The starting design was a 119-residue nanobody that sat against a DUF167 domain-containing protein from Spirochaetia, using its framework as well as all three CDR loops.

Target sequence: MRSLRVTVKPNCKTVGIEKPDPDHWIVKVREPATEGKANRAVILAVARELEVPPSSVTIHRGEKGKEKQLRII

Starting nanobody: EVQLVESGGGVVQPGGSLRLSCAASGFTVSSNFMYWYRQAAGIERELIASIYRGGRQTYVDSVKGRFTISRDNSENTMYLQMNSLRAEDTGLYYCAALVLPSLGIGIYWGQGTLVTVSS

Structure prediction before any mutation:
């Protein structure tokens, strides 16, 4: 089982996903890093990008930080 | 076992064309995410084109209109058609795959194929 490494950039005016490697994504979101708002936005952005349901995407590590490990079920 | 094998690189004059191939084994190309990356000397590898499971294609601005990513299900092969080549397109071209098994992610890389654009 492998995970997706995500570097989150919160509070961005422009949203998007950059992929320096296929398993390391830089996810830009408008939401602030507080109260899990950025986490939910990241889950939705990744789910959309992978064409899977949001319920398939979980934050396995780094829930509080900008560096996260996500799993897709 | 998963493998990706690139071919089709070579030396070509500016304005010329090349078609790169990425033959895949161990997974189905059309059911997964496929990418082309390139790396010029002294520069970090960059994503230049992708094709999604559903067939959506993306390109970086520097190659839009000149490069076309595609796949052939009967050959289980991804392609990159490169037209109007420029000196700055010189580099090592890698195919890569993000494969979604039922329990996680598989990441695979090819060995690279060299493209040289020079007069």
């Amino acid at each position: 089982m492998r995970s997706l490494r995500v570097t989150v950039k919160p509070n961005c005016k422009t949203v998007g996903i950059e992929k320096p490697d296929p398993d390391h994504w830089i996810v830009k979101v408008r939401e602030p890093a507080t109260e899990g708002k950025a986490n939910r936005a990241v889950i939705l952005a990744v789910a959309r990008e992978l064409e899977v349901p949001p319920s398939s995407v979980t934050i396995h590590r780094g829930e509080k930080g900008k560096e996260k490990q996500l799993r897709i079920i | 076992e998963v493998q990706l094998v690139e071919s089709g690189g070579g030396v070509v004059q500016p304005g010329g064309s090349l078609r790169l191939s990425c033959a895949a084994s161990g997974f189905t190309v059309s059911s997964n995410f496929m990418y082309w990356y390139r790396q010029a000397a002294g520069i970090e590898r960059e994503l230049i084109a992708s094709i999604y499971r559903g067939g959506r294609q993306t390109y970086v601005d520097s190659v839009k209109g000149r490069f076309t990513i595609s796949r052939d299900n009967s050959e289980n092969t991804m392609y990159l058609q490169m037209n109007s080549l420029r000196a700055e397109d010189t580099g090592l071209y890698y195919c890569a795959a993000l494969v979604l098994p039922s329990l996680g992610i598989g990441i695979y890389w090819g060995q690279g194929t060299l493209v040289t654009v020079s007069s």

Numbering runs sequentially along each chain, not by an antibody scheme. The target's loop from K19 to D23 met binder framework residues Y37, R45, L47 and W109, along with Y35 of CDR1 and I107 of CDR3. The target's E49, L50 and E51, where a helix gives way to a loop, faced binder residues F33, Y52 and R56. Binder I105 lay against the target's strand residue I72. All structures and binding outcomes here were predicted by computer, and none was measured.

The first candidate carried L98E in CDR3, where the leucine had lightly touched target residues P22, W25 and L50. Predicted affinity fell sharply, and no reliable pose emerged. A carboxylate was probably costly to bury among these nonpolar side chains.

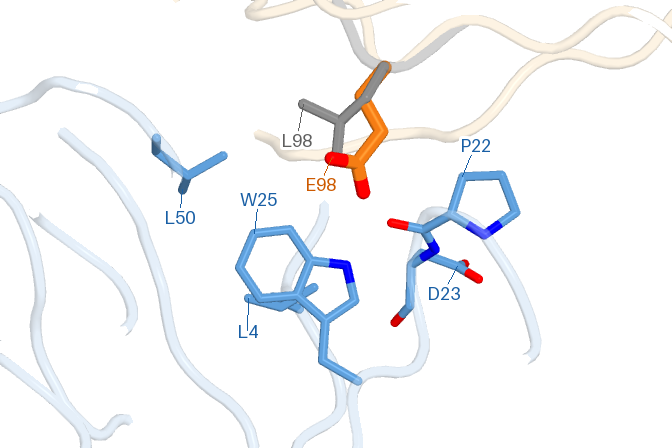
L98E overlaid on the earlier pose near target P22, W25 and L50, with the old side chain gray, the new one orange and target residues blue. In every panel, a dashed line is a polar contact in that particular model; some don't hold up in repeat predictions, and the text doesn't count them.

L100W enlarged another CDR3 leucine, one that grazed the target's L50 and V52. The result was a steep fall in predicted affinity. The nanobody could not be placed with confidence, perhaps because the indole ring needed more room than this spot offered.

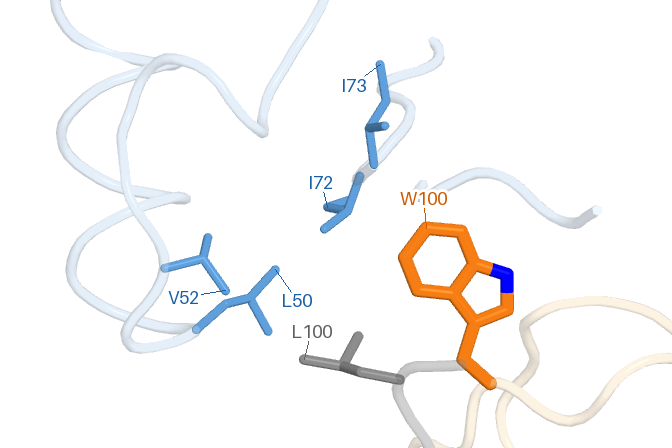
L100W overlaid on the earlier pose near target L50, V52, I72 and I73.

Y52H and I107Q were tried together. In CDR2, Y52 had hydrogen-bonded to target E49 and rested against E49 and E51, while binder I107 had covered target P22 and D23. Predicted affinity dropped far below that of the start, with no dependable pose. Both swaps reduced nonpolar surface, but their effects could not be separated.

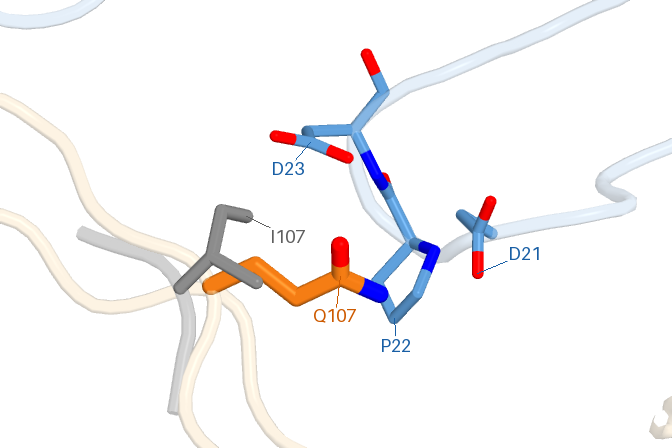
I107Q overlaid on the earlier pose near target D21, P22 and D23.

R53E reversed the charge of a CDR2 residue that only brushed target L50, E51 and V52. Predicted affinity fell, and the binding geometry became uncertain. Repulsion from target E51 may have contributed, though such faint contacts made a weak basis for explanation.

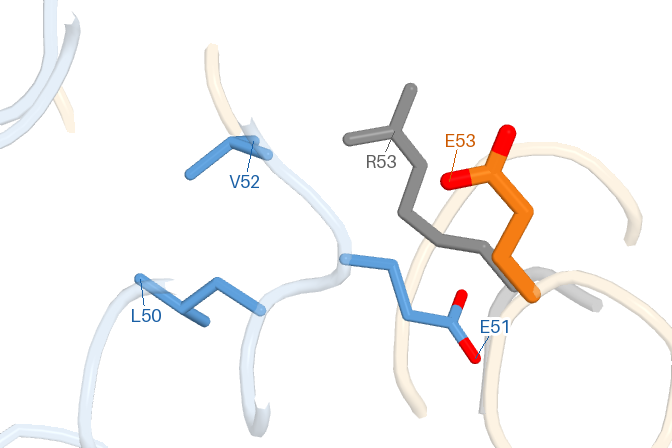
R53E overlaid on the earlier pose near target L50, E51 and V52.

Y52N replaced the tyrosine that lay across target E49 and E51 and hydrogen-bonded to the former. This brought a large fall in predicted affinity and left no trustworthy pose. A short amide presumably could not cover the glutamates' carbon stems as the six-membered ring had.

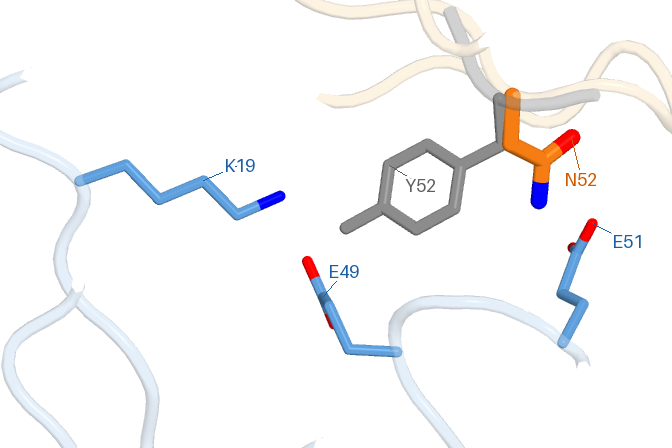
Y52N overlaid on the earlier pose near target K19, E49 and E51.

The next candidate combined R53I, at the fringe of target L50, E51 and V52, with I107V, over target P22 and D23. Predicted affinity held about level, and the start remained the best design so far. V107 kept both contacts, and I53 just reached target E51. Binder Y35 picked up target K19, while binder Y52 lost its packing with E51. Arginine at 53 thus seemed dispensable, at least in this pairing.

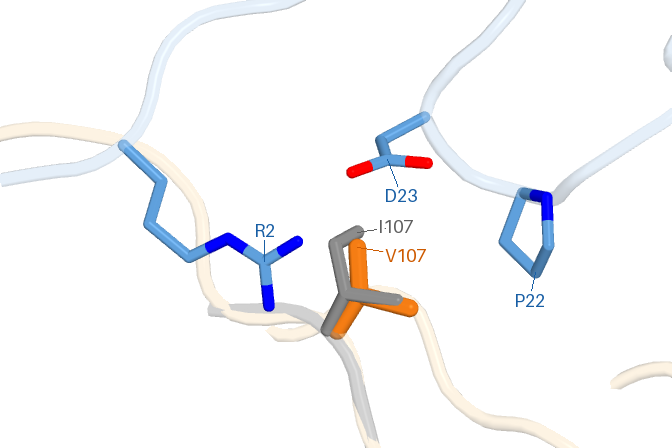
I107V with target R2, P22 and D23.

R53K kept the positive charge at the position skirting target L50, E51 and V52. Predicted affinity fell steeply, and no convincing pose was found. The contacts did not explain why lysine fared so poorly when isoleucine had been tolerated.

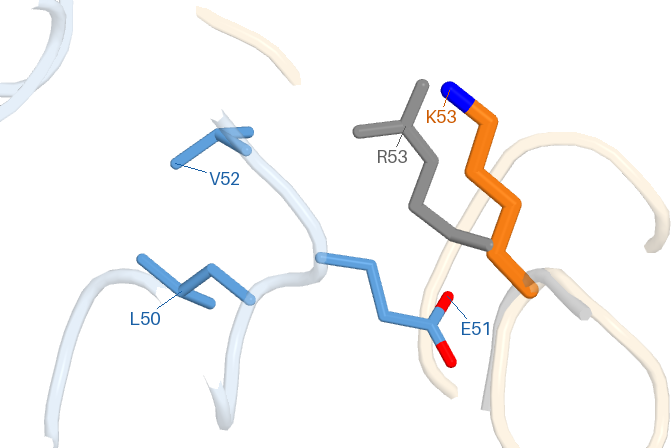
R53K overlaid on the earlier pose near target L50, E51 and V52.

G54S added a small polar side chain to a CDR2 glycine in marginal contact with target E51. Predicted affinity rose, and the swap was carried forward. S54 hydrogen-bonded to E51 through both backbone and side chain, which apparently outweighed the loss of a salt bridge between binder R56 and target E49.

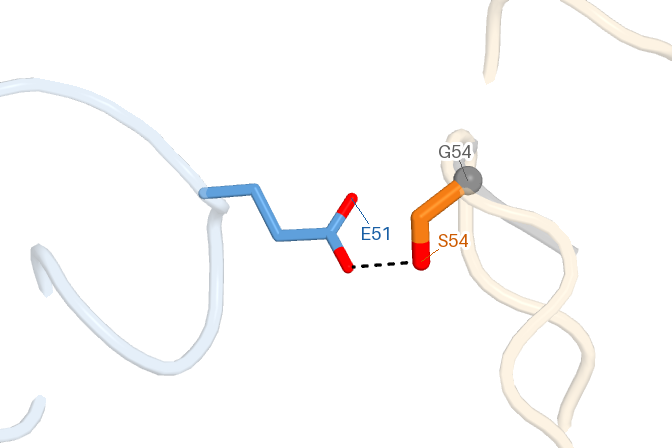
G54S with target E51.

On that background, G106D changed a CDR3 glycine that had no lasting contact with the target. Predicted affinity rose again, making this the best design so far. The aspartate had no steady partner either, but binder L98 now packed against target L50, binder I105 met target R2, and binder G104 formed a backbone-to-backbone hydrogen bond with target I72. Replacing a flexible glycine may have settled the loop against the surface.

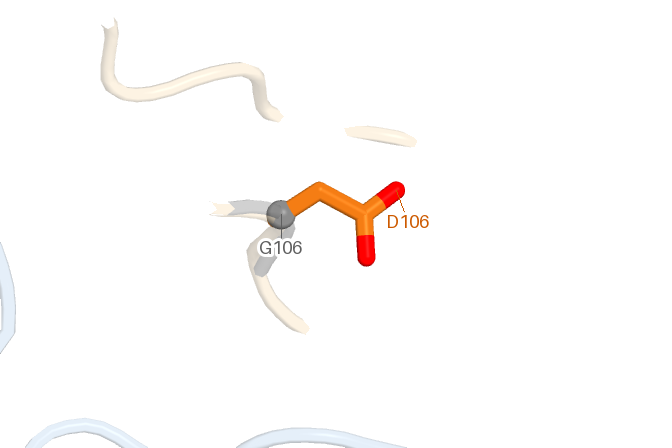
G106D, with no target residue near enough to be drawn.

P101S altered another CDR3 residue lacking a consistent target contact. A rise in predicted affinity followed, and the serine was retained. It did not engage the target steadily, and the bond between binder G104 and target I72 disappeared. The contacts therefore did not account for the gain, although release of proline's backbone constraint was one possibility.

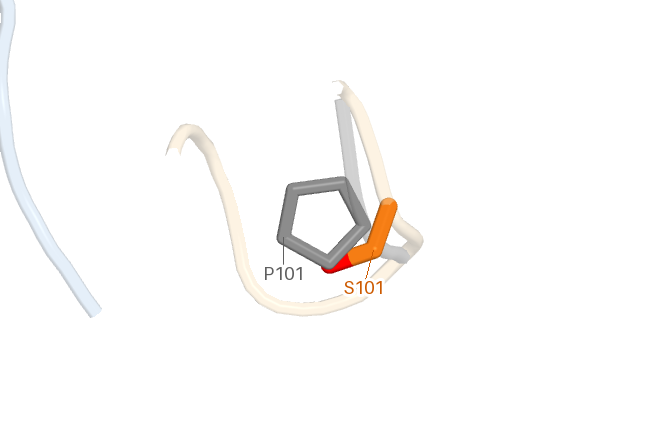
P101S, with no target residue within drawing distance.

I107D put an acid in place of the isoleucine that now lay against target R2, P22 and D23. Predicted affinity fell heavily. The nanobody adopted a different pose, with D107 forming a salt bridge to target R40 and touching P54. The target's acidic D21 and D23 probably made the original site unfavorable for another negative charge.

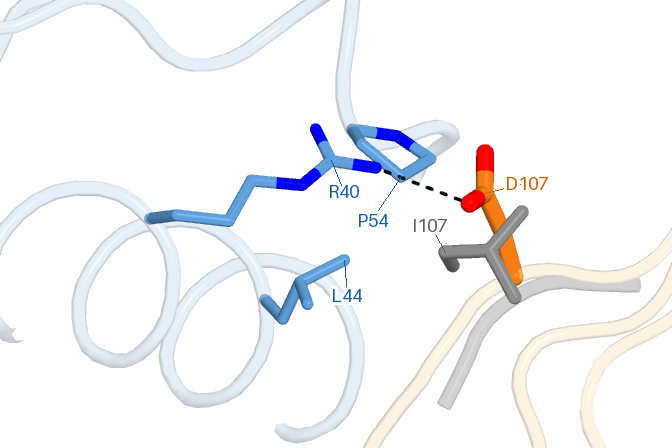
I107D with target R40, L44 and P54, the earlier binder overlaid on this candidate's pose.

F33S and Y52F came as a pair. In CDR1, F33 had leaned on target L50 and E51, while Y52 had contacted target E49 and E51 and hydrogen-bonded to E49. Predicted affinity fell far below that of the best design so far. S33 made no stable contact, and F52 kept only its packing with E49. Binder R53 gained a backbone hydrogen bond to target E51, and binder R56 regained its salt bridge. These polar links apparently could not replace the lost packing, though the pair alone did not show which swap was responsible.

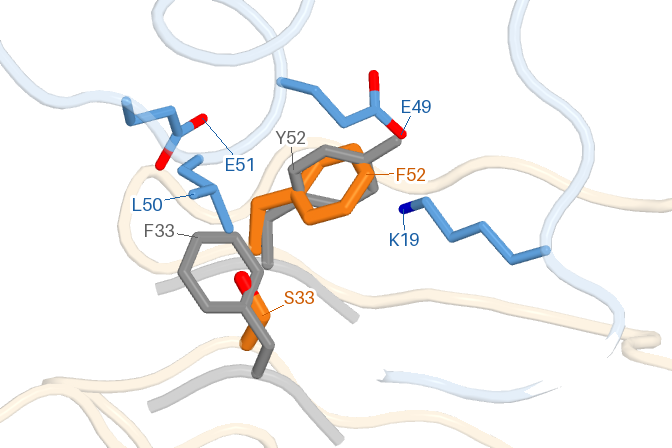
Y52F and F33S with target K19, E49, L50 and E51.

I107Y introduced an aromatic ring where isoleucine met target R2, P22 and D23. Predicted affinity was essentially unchanged, so the swap was not kept. The tyrosine still covered P22 and D23 and hydrogen-bonded to the backbone of target S3. Binder W109 gained contact with target D21, but binder I105 lost target R2, suggesting that gains and losses roughly cancelled.

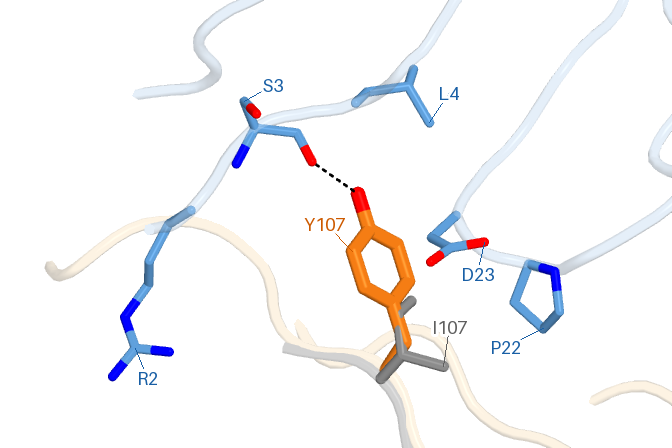
I107Y with target R2, S3, P22 and D23.

F33I exchanged the ring resting on target L50 and E51 for a branched aliphatic side chain. The fall in predicted affinity was large. I33 reached only L50, and binder Y37 lost contact with target P20, despite new links from binder Y35 and Y52 to target K19 and from the binder's R53 backbone to E51. The position seemed to need the ring's breadth as well as its hydrophobicity.

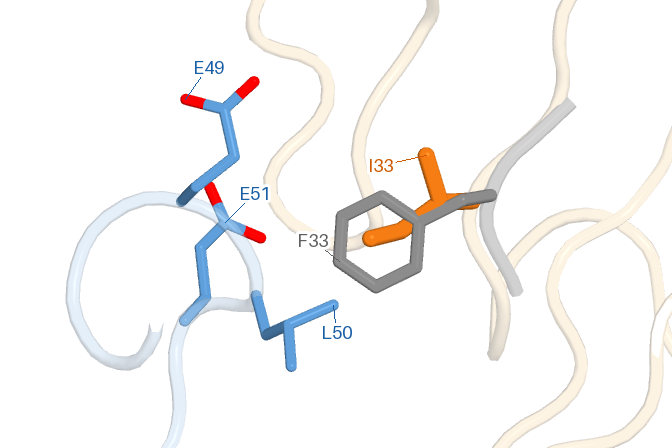
F33I with target E49, L50 and E51.

Y52F was then paired with I107A, removing the hydroxyl that bonded to target E49 and shortening the side chain over target R2, P22 and D23. Predicted affinity rose, and both swaps were carried forward. F52 still lay against E49 and E51, and A107 against P22 and D23. Binder L98 traded target L50 for P22 and D23, binder Y35 gained target K19, and binder I105 left target R2 and L4. Alanine may have made room for L98, but neither swap could be credited alone. The tyrosine hydroxyl appeared unnecessary, pointing to F33S as the likelier cause of the earlier pair's fall.

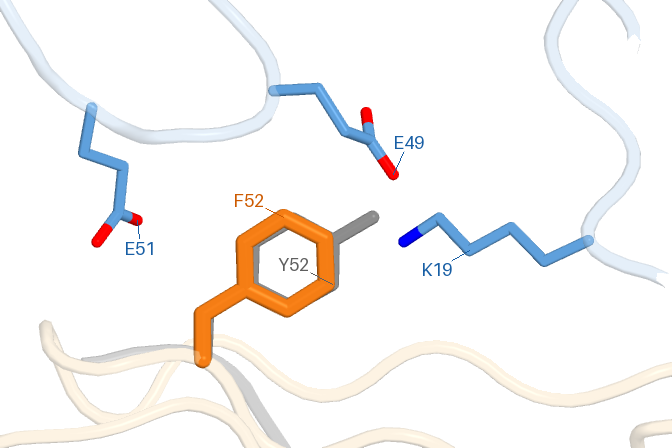
Y52F with target K19, E49 and E51.

Y35D replaced the CDR1 tyrosine lying against target K19 and P22. Predicted affinity dropped sharply, and the complex could not be modelled reliably. Aspartate probably removed a broad surface for the proline to rest on while bringing negative charge toward an already acidic loop.

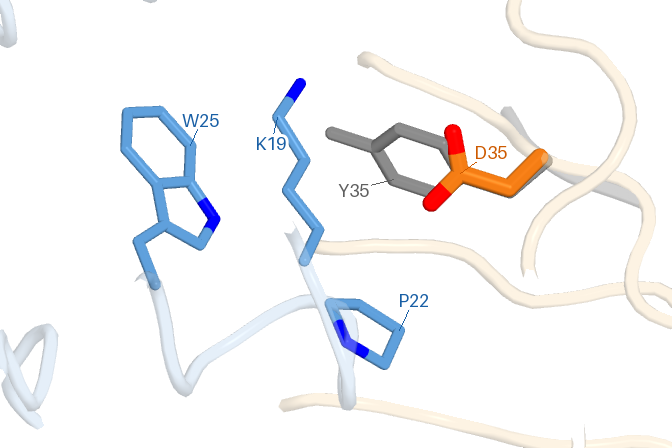
Y35D overlaid on the earlier pose near target K19, P22 and W25.

D106Q neutralized the CDR3 aspartate, which by this stage touched target R2 and formed a salt bridge with it. Predicted affinity scarcely moved, and aspartate stayed. Glutamine lay against R2 and hydrogen-bonded to it, while binder I105 gained contact with target L50. A neutral polar partner apparently served the arginine about as well as a charged one.

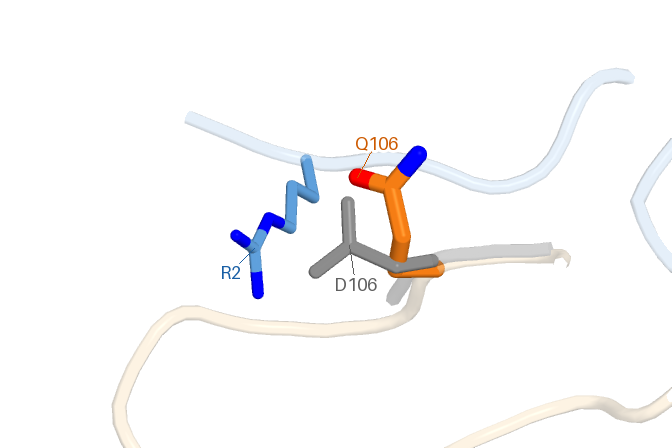
D106Q with target R2.

L98V shortened the CDR3 leucine that now sat against target P22 and D23. Predicted affinity fell. Valine kept P22 but lost D23, although binder Y35 gained a hydrogen bond to target K19, and binder A96 and I105 met target P22 and L4, respectively. Leucine's longer reach probably filled this space better.

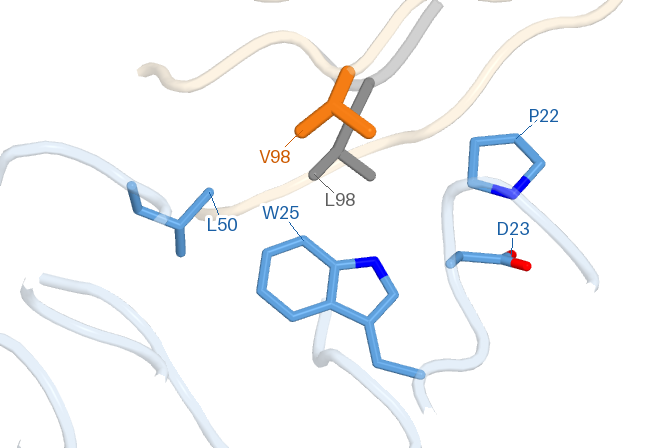
L98V with target P22, D23, W25 and L50.

The best design overall carried Y52F, G54S, P101S, G106D and I107A. Its predicted affinity stood far above that of the start, and its interface was modelled with confidence.

Final nanobody: EVQLVESGGGVVQPGGSLRLSCAASGFTVSSNFMYWYRQAAGIERELIASIFRSGRQTYVDSVKGRFTISRDNSENTMYLQMNSLRAEDTGLYYCAALVLSSLGIDAYWGQGTLVTVSS

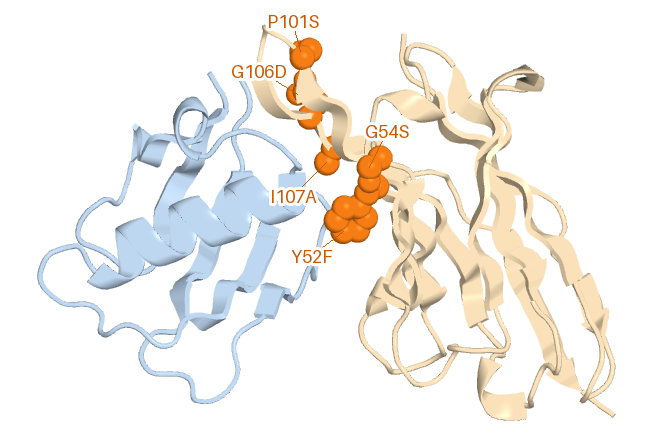
The whole final complex, with the target pale blue, the binder pale orange and the side chains that differ from the start as orange spheres.

Taken together, the predictions favored a binder that covered two patches of this target with aromatic and nonpolar side chains. At the target's K19 to D23 loop, binder Y35, Y37, L98, A107 and W109 surrounded P22. Binder Y37 also hydrogen-bonded to the K19 backbone, L47 lay against K19, and R45 formed a salt bridge with D21, although these framework positions were never varied. Leucine suited position 98 better than valine. Position 107 was more forgiving of size, accepting tyrosine and, in paired swaps, valine or alanine.

At the target's E49 to E51 patch, the predictions favored phenylalanine at binder position 33, a six-membered aromatic ring at 52, serine at 54 to hydrogen-bond with E51, and leucine rather than tryptophan at 100 beside L50. Elsewhere in CDR3, they preferred serine to proline at 101 and favored aspartate or glutamine at 106, facing target R2, with binder I105 resting on target S3 and I72. They argued against acids at binder positions 35, 98 and 107, smaller side chains in place of the rings at 33 and 52, and, for reasons the contacts left open, glutamate or lysine at 53.